# Swap by swap: a nanobody against a Roadblock/LAMTOR2 domain-containing protein

The target is a Roadblock/LAMTOR2 domain-containing protein from an unclassified member of the Planctomycetota.

Target sequence: MNIYESLSSPSFTMNEQIARQVFDTVPEGGPLVLIMDRHGNRWPSNSDQFARLNISESLLEELCAKIDDGDEPIITQVHEYSIVAAGLATEQRDCGCILIAVPQSSPESTFSNVDLIEMLLGQFNVIARLIEKNNLLYEAQLRHYRVGAQSAIASN

Starting nanobody, numbered straight along the chain: QVQLVESGGGLVQAGGSLRLSCAASGYTDSILFMGWFRQAPGKEREGVAAMFFEEDKALYADSVKGRFTISRDKGKNTVYLQMDSLKPEDTATYYCAALVELSGGQYSLQWGQGTQVTVSS

Folding the sequences together gives this model.
């Protein structure tokens, strides 16, 4: 079933440069972060360390499914990491998922980690909203420019 | 989806007491912890106290140890926060939260709507 593709818009696009700017907000020695979009693209904050977590594709799909069901944030355990998964969304669209892997943690540690988790999720969601607004403004400017260019051609 | 309902907030003078309660309702298989978080204007939400149901143990933020006591009613999925010796710096919106077990060894952090506690000097 492809209902999510029919509801999605390509107006919000994550790329390597934007993902890196998001990762620059993460404290050194802090959690690992993975950003995933709805097109299969993934941006880990540290590819080698993320690969060592050995998170299966089936777990990623299950986390995203539970996020889509509205149960976010979802917390699970992979080895010594507590994985916090949440939606990356804007006012207009669901834009993908983010995973925050907190080392030396358990689901019980969520009580002590909420301030860090909320700070990171908040920063990422602000950045996502700014990117979307820039994309919408650029598209509107392009439509305005195209109309103006068509009118100028018709005048001649 | 779990619903968390807080009550017991209000205005109190410094040195006074309040008792908050939070009841969980709706579909709930098992809860790892229920507890309280607070957020003052311009600050991030911070943990205050939690009751871990399997261990039957409480955990407190250092700033409230000895003044606040969390307890639960095992039959009702309800937790209580007794707040004694209140200080103006305890002024905040207090949120109930529950970490609810889902299928597959996963958990969801669920939030209440919050209740205001205001401590005047």

Every structure and every effect on binding below is computed by a structure prediction model, and none has been measured.

## Leu102 to Ile, Ser103 to Ala, Ser108 to Pro

This design changes three residues in CDR3: leucine 102 to isoleucine, serine 103 to alanine and serine 108 to proline. In the starting nanobody, Leu102 lightly touches the target's Lys66, Asp71 and Ile74, and Ser103 grazes Lys66. Ser108 does more, with its side chain hydrogen-bonded to the backbone of the target's Asp71.

The triple swap is predicted to leave the nanobody a much weaker binder, so the start remains the working design. The model doesn't settle on a reliable pose, so there are no new contacts to read. Proline has no hydroxyl to replace serine's hydrogen bond, which may be part of the cost.

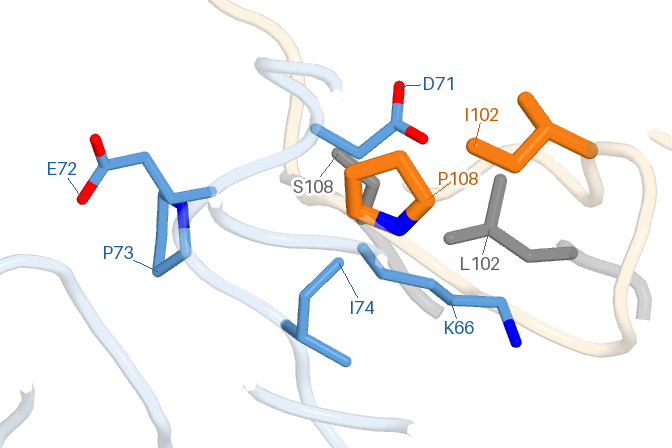
Close-up of serine 108 to proline and leucine 102 to isoleucine, laid onto the earlier design's pose, with the old side chains gray, the new ones orange and the target's Lys66, Asp71, Glu72, Pro73 and Ile74 blue. Only one of the repeated predictions is pictured each time, with dashes for its possible hydrogen bonds; the text follows the consensus of the predictions, so the two can differ.

## Phe52 to Asn, Leu109 to Phe

Here phenylalanine 52 in CDR2 goes to asparagine, and leucine 109 in CDR3 goes to phenylalanine. Phe52 rests against the target's Glu108, while Leu109 sits on its Pro73.

The double variant, set against the working design, is predicted to be a much weaker binder of the target, and neither swap is kept. Its pose is too uncertain to interpret. Asparagine is smaller, polar and has no ring, so it probably can't stand in for Phe52, but the pair doesn't show how much each swap contributes.

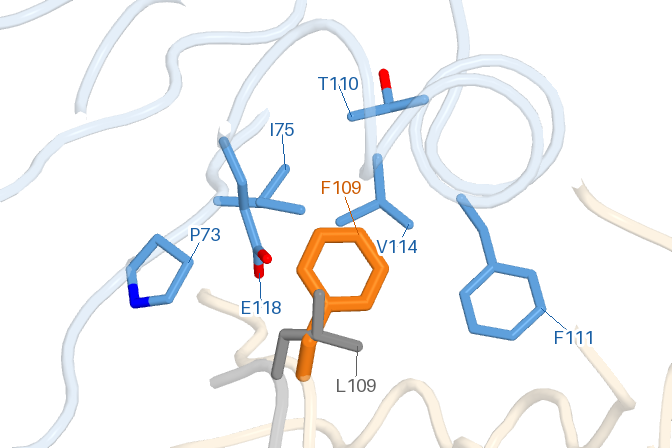
Close-up of leucine 109 to phenylalanine, with the target's Pro73, Ile75, Thr110, Phe111, Val114 and Glu118.

## Leu99 to Ile, Gln106 to Ile, Tyr107 to Leu

Three CDR3 swaps: leucine 99 to isoleucine, glutamine 106 to isoleucine and tyrosine 107 to leucine. Leu99 touches the target's Pro107. Gln106 hydrogen-bonds to Lys66 and lies against Lys66 and Ile74. Tyr107 pairs backbone to backbone with Ile75 and also contacts Ile75 and Pro107.

The predicted outcome of these swaps for engagement of the target is a large loss, and the working design is unchanged. No dependable pose comes out. Replacing Tyr107 removes an aromatic ring from the contact with Ile75 and Pro107, a plausible cost that this design can't isolate.

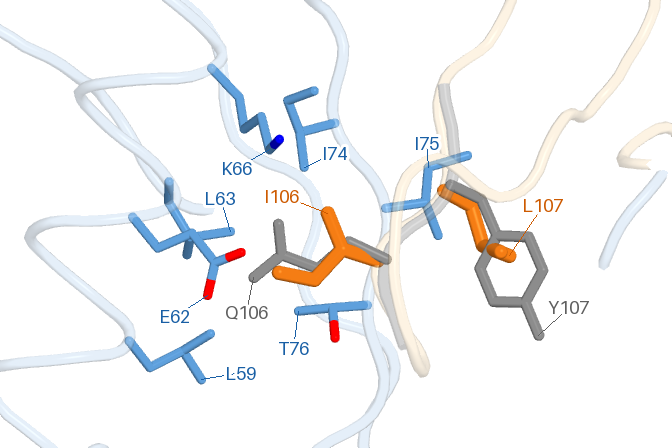
Close-up of glutamine 106 to isoleucine and tyrosine 107 to leucine, with the target's Leu59, Glu62, Leu63, Lys66, Ile74, Ile75 and Thr76.

## Gly105 to Leu, Ser108 to Leu, Leu109 to Ile

This one takes glycine 105 to leucine, serine 108 to leucine and leucine 109 to isoleucine, all in CDR3. Gly105 uses its backbone to hydrogen-bond to the target's Thr76. Ser108 still has its side-chain bond to the Asp71 backbone, and Leu109 its contact with Pro73.

The interaction made by this variant is predicted to lose a great deal of strength against the working design, which carries on unaltered. The model offers no trustworthy placement. Leucine adds bulk at 105, where there was no side chain, and can't form serine's hydrogen bond at 108; either could hurt.

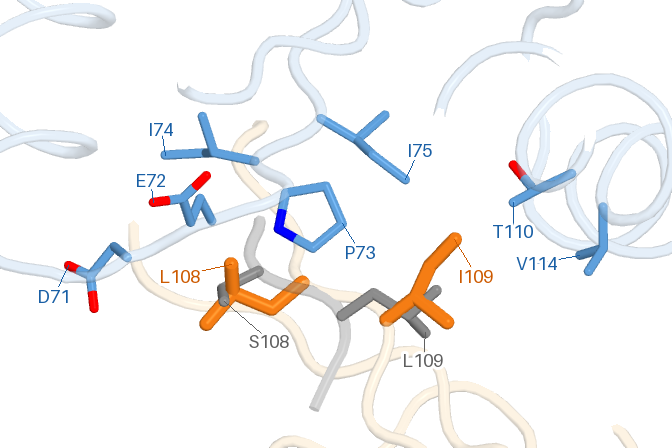
Close-up of serine 108 to leucine and leucine 109 to isoleucine, with the target's Asp71, Glu72, Pro73, Ile74, Ile75, Thr110 and Val114.

## Phe52 to Leu, Leu102 to Trp

Phenylalanine 52, the CDR2 residue against the target's Glu108, becomes leucine. Leucine 102, with its light CDR3 contacts to Lys66, Asp71 and Ile74, becomes tryptophan.

The pair is predicted to leave the nanobody a weaker binder, and both swaps are dropped. This time there is a pose. Leu52 touches Pro107 and Glu108, the binder's Lys57 gains a salt bridge with Glu108, and Leu59 reaches Glu108 too. Against that, Trp102 only grazes Lys66, Leu32 lets go of Glu108, and Gln106 loses its hydrogen bond to Lys66. Tryptophan's large ring system may simply be too big to settle at 102.

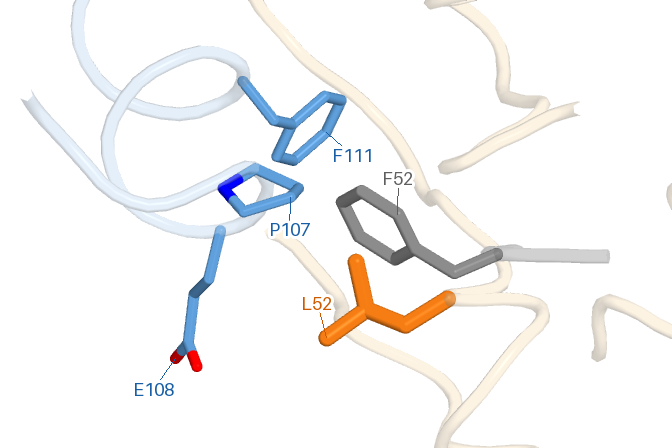
Close-up of phenylalanine 52 to leucine, with the target's Pro107, Glu108 and Phe111.

## Leu32 to Pro, Ala50 to Leu

Leucine 32 in CDR1, which lies against the target's Glu108, goes to proline. Alanine 50 in CDR2, a small residue resting on Phe111, goes to leucine.

The double variant, set against the working design, is predicted to be a much weaker binder of the target, so Leu32 and Ala50 stay. Its contacts can't be read with any confidence. Leucine is much larger than alanine, and there may be no room for it beside Phe111.

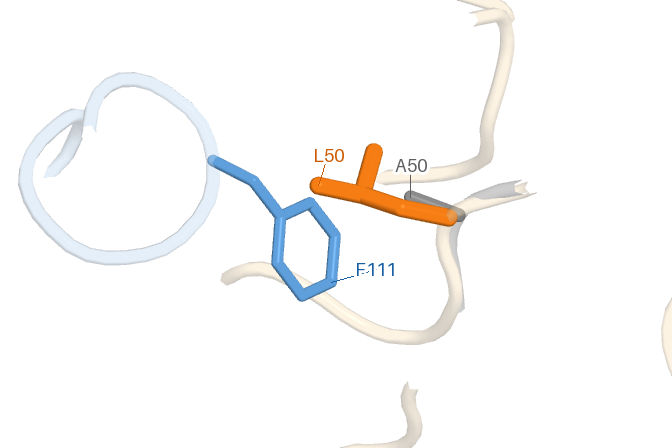
Close-up of alanine 50 to leucine, laid onto the earlier design's pose, with the target's Phe111.

## Leu32 to Tyr, Leu109 to Met

Now leucine 32 goes to tyrosine and leucine 109 to methionine. The old residues touch the target's Glu108 and Pro73, respectively.

The predicted outcome for engagement of the target is a loss, and the working design stays put. Tyr32 keeps the contact with Glu108. Met109 makes only glancing contact with Pro73, Thr110 and Val114, so the weaker grip at 109 is the likelier cause.

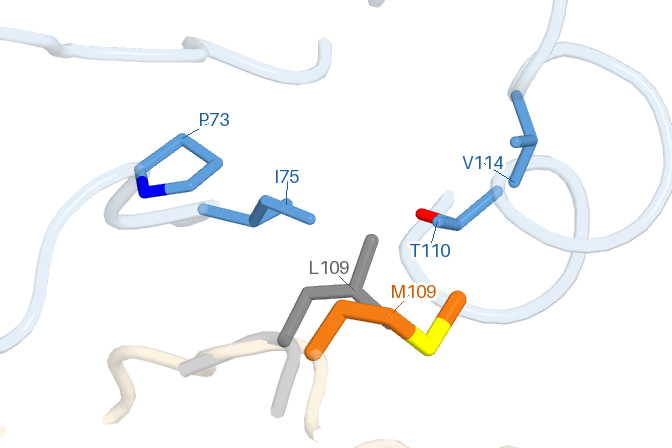
Close-up of leucine 109 to methionine, with the target's Pro73, Ile75, Thr110 and Val114.

## Glu55 to Asp, Leu99 to Tyr

Glutamate 55 in CDR2 sits near the target's Glu108, two negative charges close together. It goes to aspartate, while leucine 99, on Pro107, goes to tyrosine.

The interaction made by this variant is predicted to lose a great deal of strength against the working design, and neither swap is retained. There is no reliable pose. Aspartate is still negative, so it offers no obvious relief from Glu108, but that doesn't explain so large a drop.

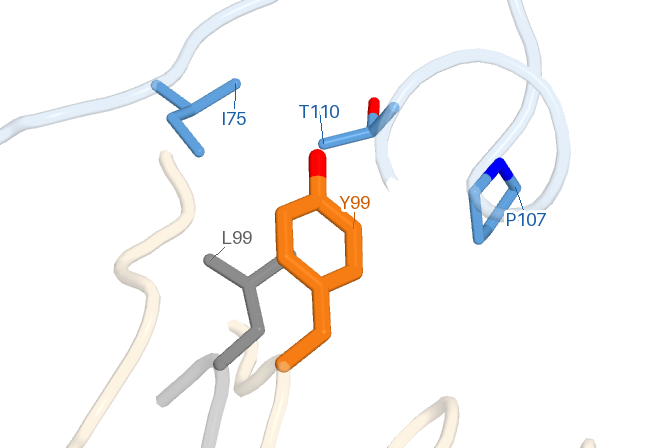
Close-up of leucine 99 to tyrosine, with the target's Ile75, Pro107 and Thr110.

## Ser103 to Ala, Gly105 to Ala, Leu109 to Met

Three CDR3 residues change: serine 103 to alanine, glycine 105 to alanine and leucine 109 to methionine. Ser103 brushes the target's Lys66, Gly105 holds Thr76 through its backbone, and Leu109 covers Pro73.

This combination is predicted to leave the nanobody a much weaker binder, so the working design is still the start. The interface isn't resolved well enough to inspect. Even alanine's small side chain may be unwelcome at 105, though three swaps together can't prove it.

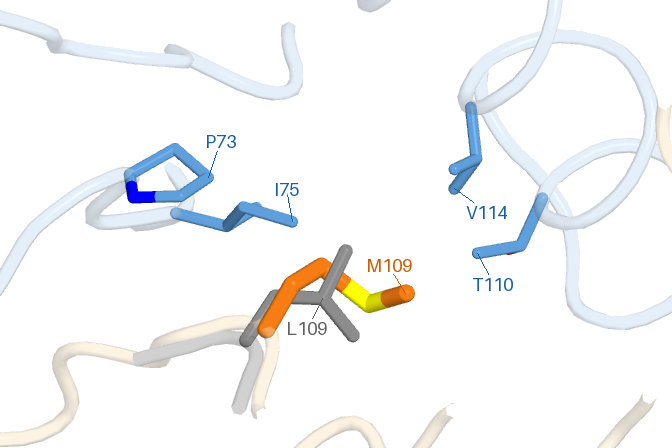
Close-up of leucine 109 to methionine, with the target's Pro73, Ile75, Thr110 and Val114.

## Leu32 to Pro, Leu102 to Phe

Leucine 32 goes to proline, giving up a leucine that contacts the target's Glu108. Leucine 102, lightly placed near Lys66, Asp71 and Ile74, goes to phenylalanine.

The double variant, set against the working design, is predicted to be a much weaker binder of the target, and it is set aside. Again the model can't place it securely. Phenylalanine's added bulk may not suit 102, but the proline could equally be responsible.

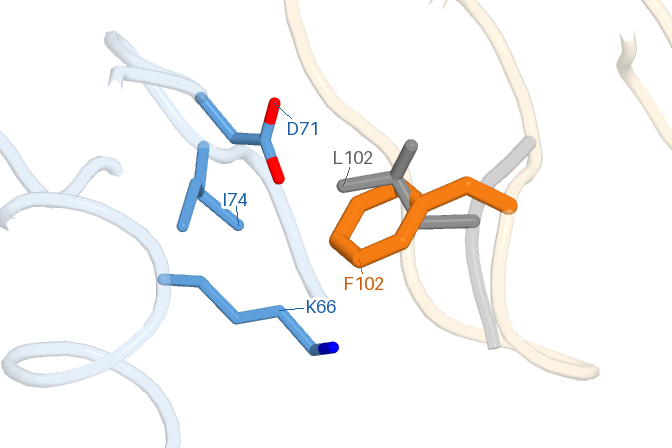
Close-up of leucine 102 to phenylalanine, with the target's Lys66, Asp71 and Ile74.

## Ser103 to Ala, Gly104 to Phe, Gln110 to Glu

Serine 103 goes to alanine, glycine 104 to phenylalanine and glutamine 110 to glutamate, all in CDR3. Only Ser103 touches the target, and only faintly, at Lys66. The other two have no lasting contact.

The predicted outcome for engagement of the target is a large loss, and none of the three is adopted. No clear pose emerges. A big aromatic side chain in place of glycine is a likely source of trouble, even at a position that doesn't touch the target.

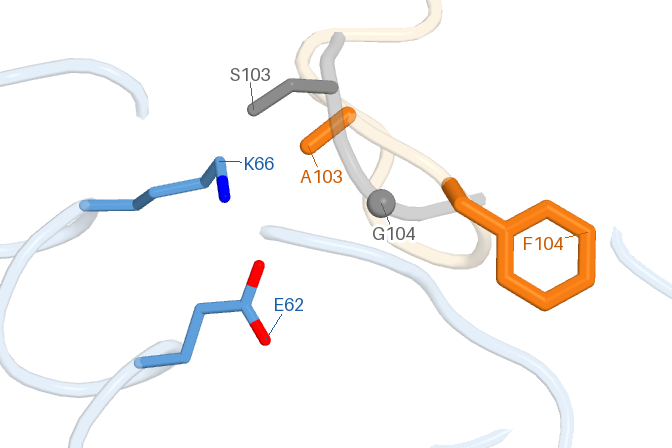
Close-up of glycine 104 to phenylalanine and serine 103 to alanine, laid onto the earlier design's pose, with the target's Glu62 and Lys66.

## Phe33 to Tyr, Leu99 to Phe

Phenylalanine 33 in CDR1, against the target's Phe111, goes to tyrosine. Leucine 99, on Pro107, goes to phenylalanine.

The interaction made by this variant is predicted to lose a great deal of strength against the working design, which keeps Phe33 and Leu99. The pose is not dependable. Tyrosine brings a polar hydroxyl to a greasy contact, which may count against it.

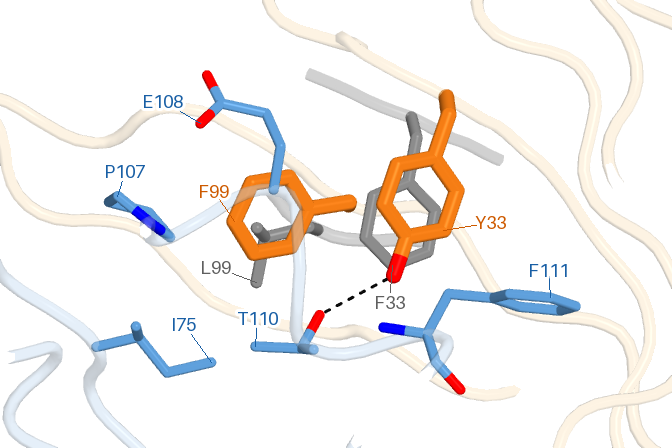
Close-up of leucine 99 to phenylalanine and phenylalanine 33 to tyrosine, with the target's Ile75, Pro107, Glu108, Thr110 and Phe111.

## Leu59 to Ile, Gln106 to Leu

Leucine 59 in CDR2, which touches the target's Phe111, goes to isoleucine. Glutamine 106 in CDR3, hydrogen-bonded to Lys66 and lying on Lys66 and Ile74, goes to leucine.

The pair is predicted to leave the nanobody a stronger binder, so both swaps enter the working design. Ile59 still meets Phe111. Leu106 gives up the hydrogen bond but touches Glu62, Lys66 and Thr76. Elsewhere, Gln1 hydrogen-bonds to the backbone of Gly70, and Glu55 is no longer close to Glu108. Leucine's nonpolar surface probably repays the lost hydrogen bond.

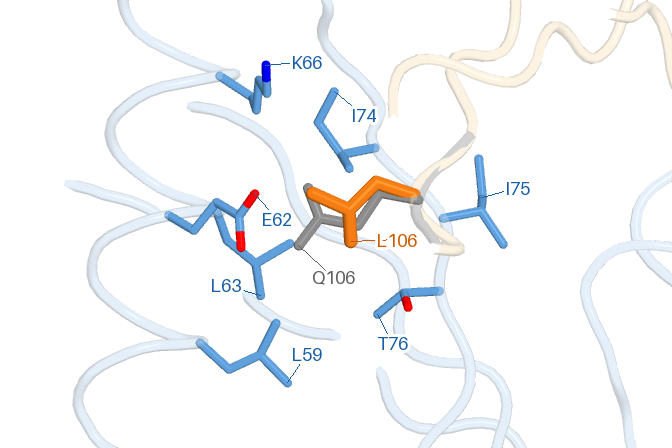
Close-up of glutamine 106 to leucine, with the target's Leu59, Glu62, Leu63, Lys66, Ile74, Ile75 and Thr76.

## Ile59 to Thr, Ser108 to Lys

The new isoleucine 59, on the target's Phe111, goes to threonine. Serine 108, which contacts Asp71 and hydrogen-bonds to its backbone, goes to lysine.

The double variant, set against the working design, is predicted to be a stronger binder of the target, and both swaps are carried forward. Thr59 keeps Phe111, and Lys108 forms a salt bridge with Asp71. Arg45 also gains one with Asp115, while Phe33 reaches Thr110 and Phe52 reaches Pro107. Gln1, Leu32 and Leu99 each lose a contact. The likely gain is opposite charge: positive lysine facing negative Asp71.

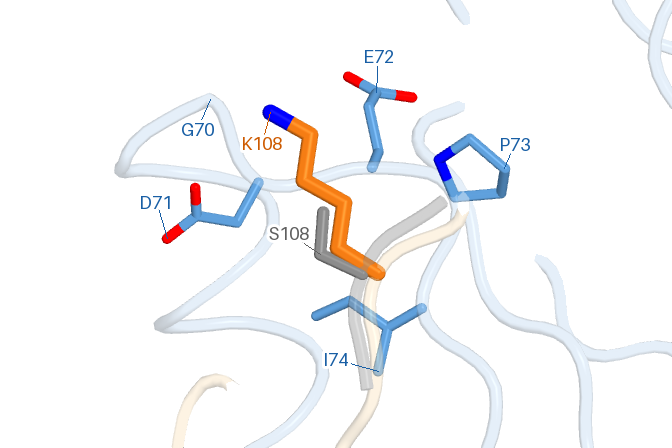
Close-up of serine 108 to lysine, with the target's Gly70, Asp71, Glu72, Pro73 and Ile74.

## Leu99 to Tyr, Tyr107 to Lys, Leu109 to Pro

In the updated working design, Leu99 touches the target's Ile75, Tyr107 pairs with Ile75 through the backbone, and Leu109 pairs with Pro73 the same way while touching Pro73 and Val114. The swaps are leucine 99 to tyrosine, tyrosine 107 to lysine and leucine 109 to proline.

The predicted outcome for engagement of the target is a large loss, and all three are discarded. There is no pose worth reading. Lysine puts a charge where an aromatic residue sat, and proline is smaller than leucine; both are plausible costs.

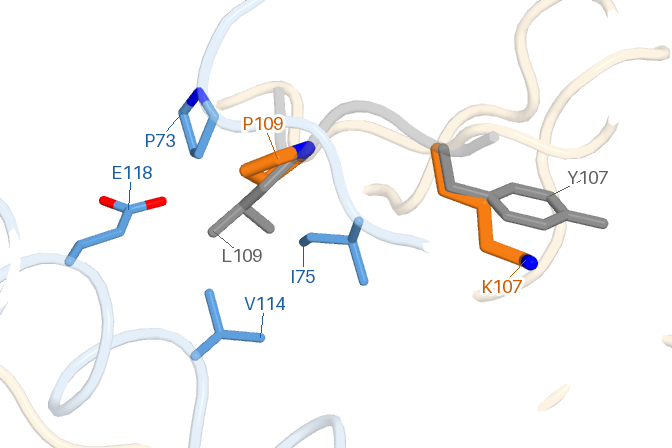
Close-up of leucine 109 to proline and tyrosine 107 to lysine, with the target's Pro73, Ile75, Val114 and Glu118.

## Leu99 to Tyr, Leu102 to Ile, Leu109 to Phe

Leucine 99 goes to tyrosine, leucine 102 to isoleucine and leucine 109 to phenylalanine. Leu99 and Leu109 have the contacts just described, and Leu102 now lies against the target's Asp71 and Ile74.

The interaction made by this variant is predicted to gain strength over the working design, which takes on all three swaps. Tyr99 touches Ile75 and Thr110, Ile102 holds Asp71 and Ile74, and Phe109 covers Ile75, Thr110 and Val114. The backbone pairing at 109 goes, as do two contacts from Leu32 and Trp111. The two larger aromatic side chains probably cover more of the target's nonpolar surface.

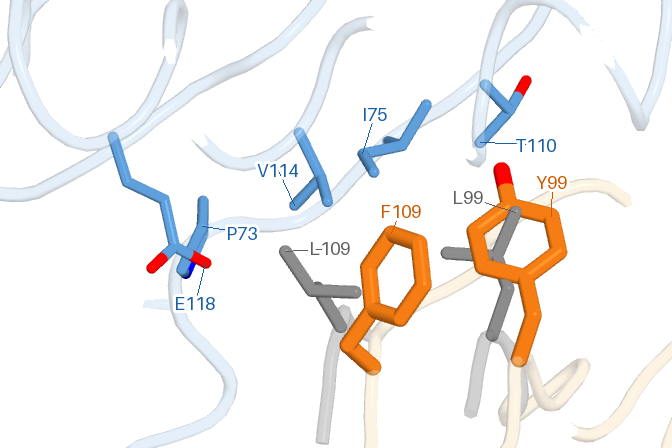
Close-up of leucine 109 to phenylalanine and leucine 99 to tyrosine, with the target's Pro73, Ile75, Thr110, Val114 and Glu118.

## Phe52 to Leu, Tyr99 to Thr

Phenylalanine 52, now touching the target's Pro107, Glu108 and Phe111, goes to leucine. Tyrosine 99, on Ile75 and Thr110, goes to threonine.

This pair is predicted to leave the nanobody a much weaker binder, so Phe52 and Tyr99 remain. Leu52 has no lasting contact, and Thr99 merely brushes Phe111. Lys57 loses its salt bridge with Glu108, and Thr59 leaves Phe111. Phe33, Ala97 and Phe109 pick up contacts, but apparently not enough to offset two lost aromatic rings.

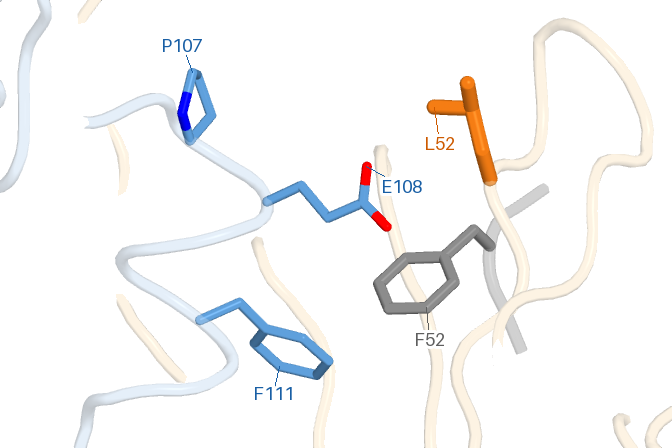
Close-up of phenylalanine 52 to leucine, with the target's Pro107, Glu108 and Phe111.

## Ala50 to Ile, Glu55 to Gln, Phe109 to Tyr

Alanine 50, on the target's Phe111, goes to isoleucine. Glutamate 55, grazing Pro107, goes to glutamine. Phenylalanine 109, on Ile75, Thr110 and Val114, goes to tyrosine.

The triple variant, set against the working design, is predicted to be a much weaker binder of the target, and it is not taken up. Yet Ile50 touches Phe111 and Ser112, and Tyr109 contacts Pro73, Ile75, Phe111 and Val114 and hydrogen-bonds to the backbone of Thr110. Gln55 touches nothing steadily, while Phe37, Phe52 and Thr59 each lose a contact. These changes don't clearly explain the size of the drop; the extra bulk at 50 is one candidate.

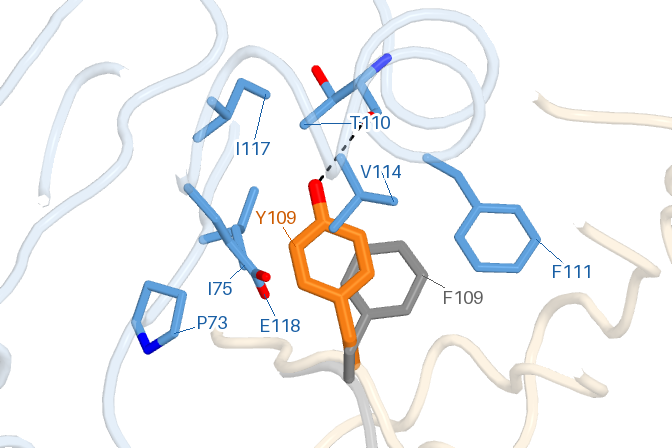
Close-up of phenylalanine 109 to tyrosine, with the target's Pro73, Ile75, Thr110, Phe111, Val114, Ile117 and Glu118.

## The best design

The overall best is the working design with Thr59, Tyr99, Ile102, Leu106, Lys108 and Phe109. It is predicted to bind far more strongly than the starting nanobody.

Final sequence: QVQLVESGGGLVQAGGSLRLSCAASGYTDSILFMGWFRQAPGKEREGVAAMFFEEDKATYADSVKGRFTISRDKGKNTVYLQMDSLKPEDTATYYCAAYVEISGGLYKFQWGQGTQVTVSS

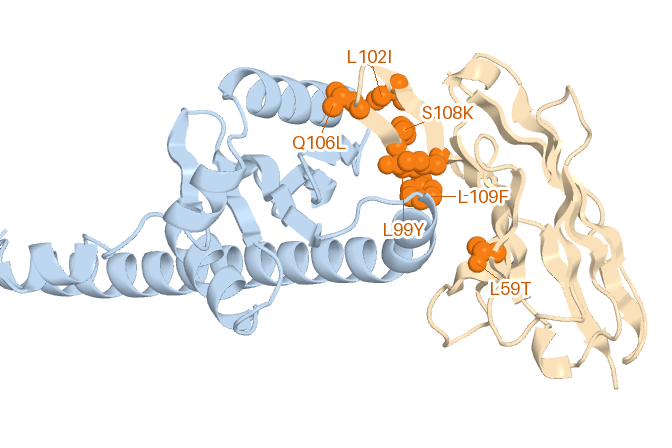
The whole final complex, with the target pale blue, the binder pale orange and the side chains that differ from the start shown as orange spheres.

## What this target wants from a binder

The predictions favor a nonpolar, largely aromatic center around the target's Phe111. Phe33, Phe37 and Phe52 meet it, alongside small Ala50 and Thr59. Keep Phe52: asparagine and leucine there appear only in weaker designs. Keep 50 small, since leucine and isoleucine fare no better, though always with other swaps.

On the CDR3 side, favor Leu106 over Gln106, and Tyr99, Ile102 and Phe109 as a set. Tyr99, Ile102 and Phe109 each also appear in losing combinations, so none is a safe bet alone. Methionine at 109 looks like a poor choice.

Around this center, the target offers negative charges, and positive side chains suit them: Lys108 for Asp71, Arg45 for Asp115 and Glu118, Lys57 for Glu108. Proline and leucine at 108 lack that charge and do badly in their combinations.

Finally, leave Gly105 and Tyr107 alone, as their backbones bond to Thr76 and Ile75 and every design that changes them is predicted to be much weaker. Avoid proline at 32 and a large residue at 104 as well, with the caution that none of these was tested singly.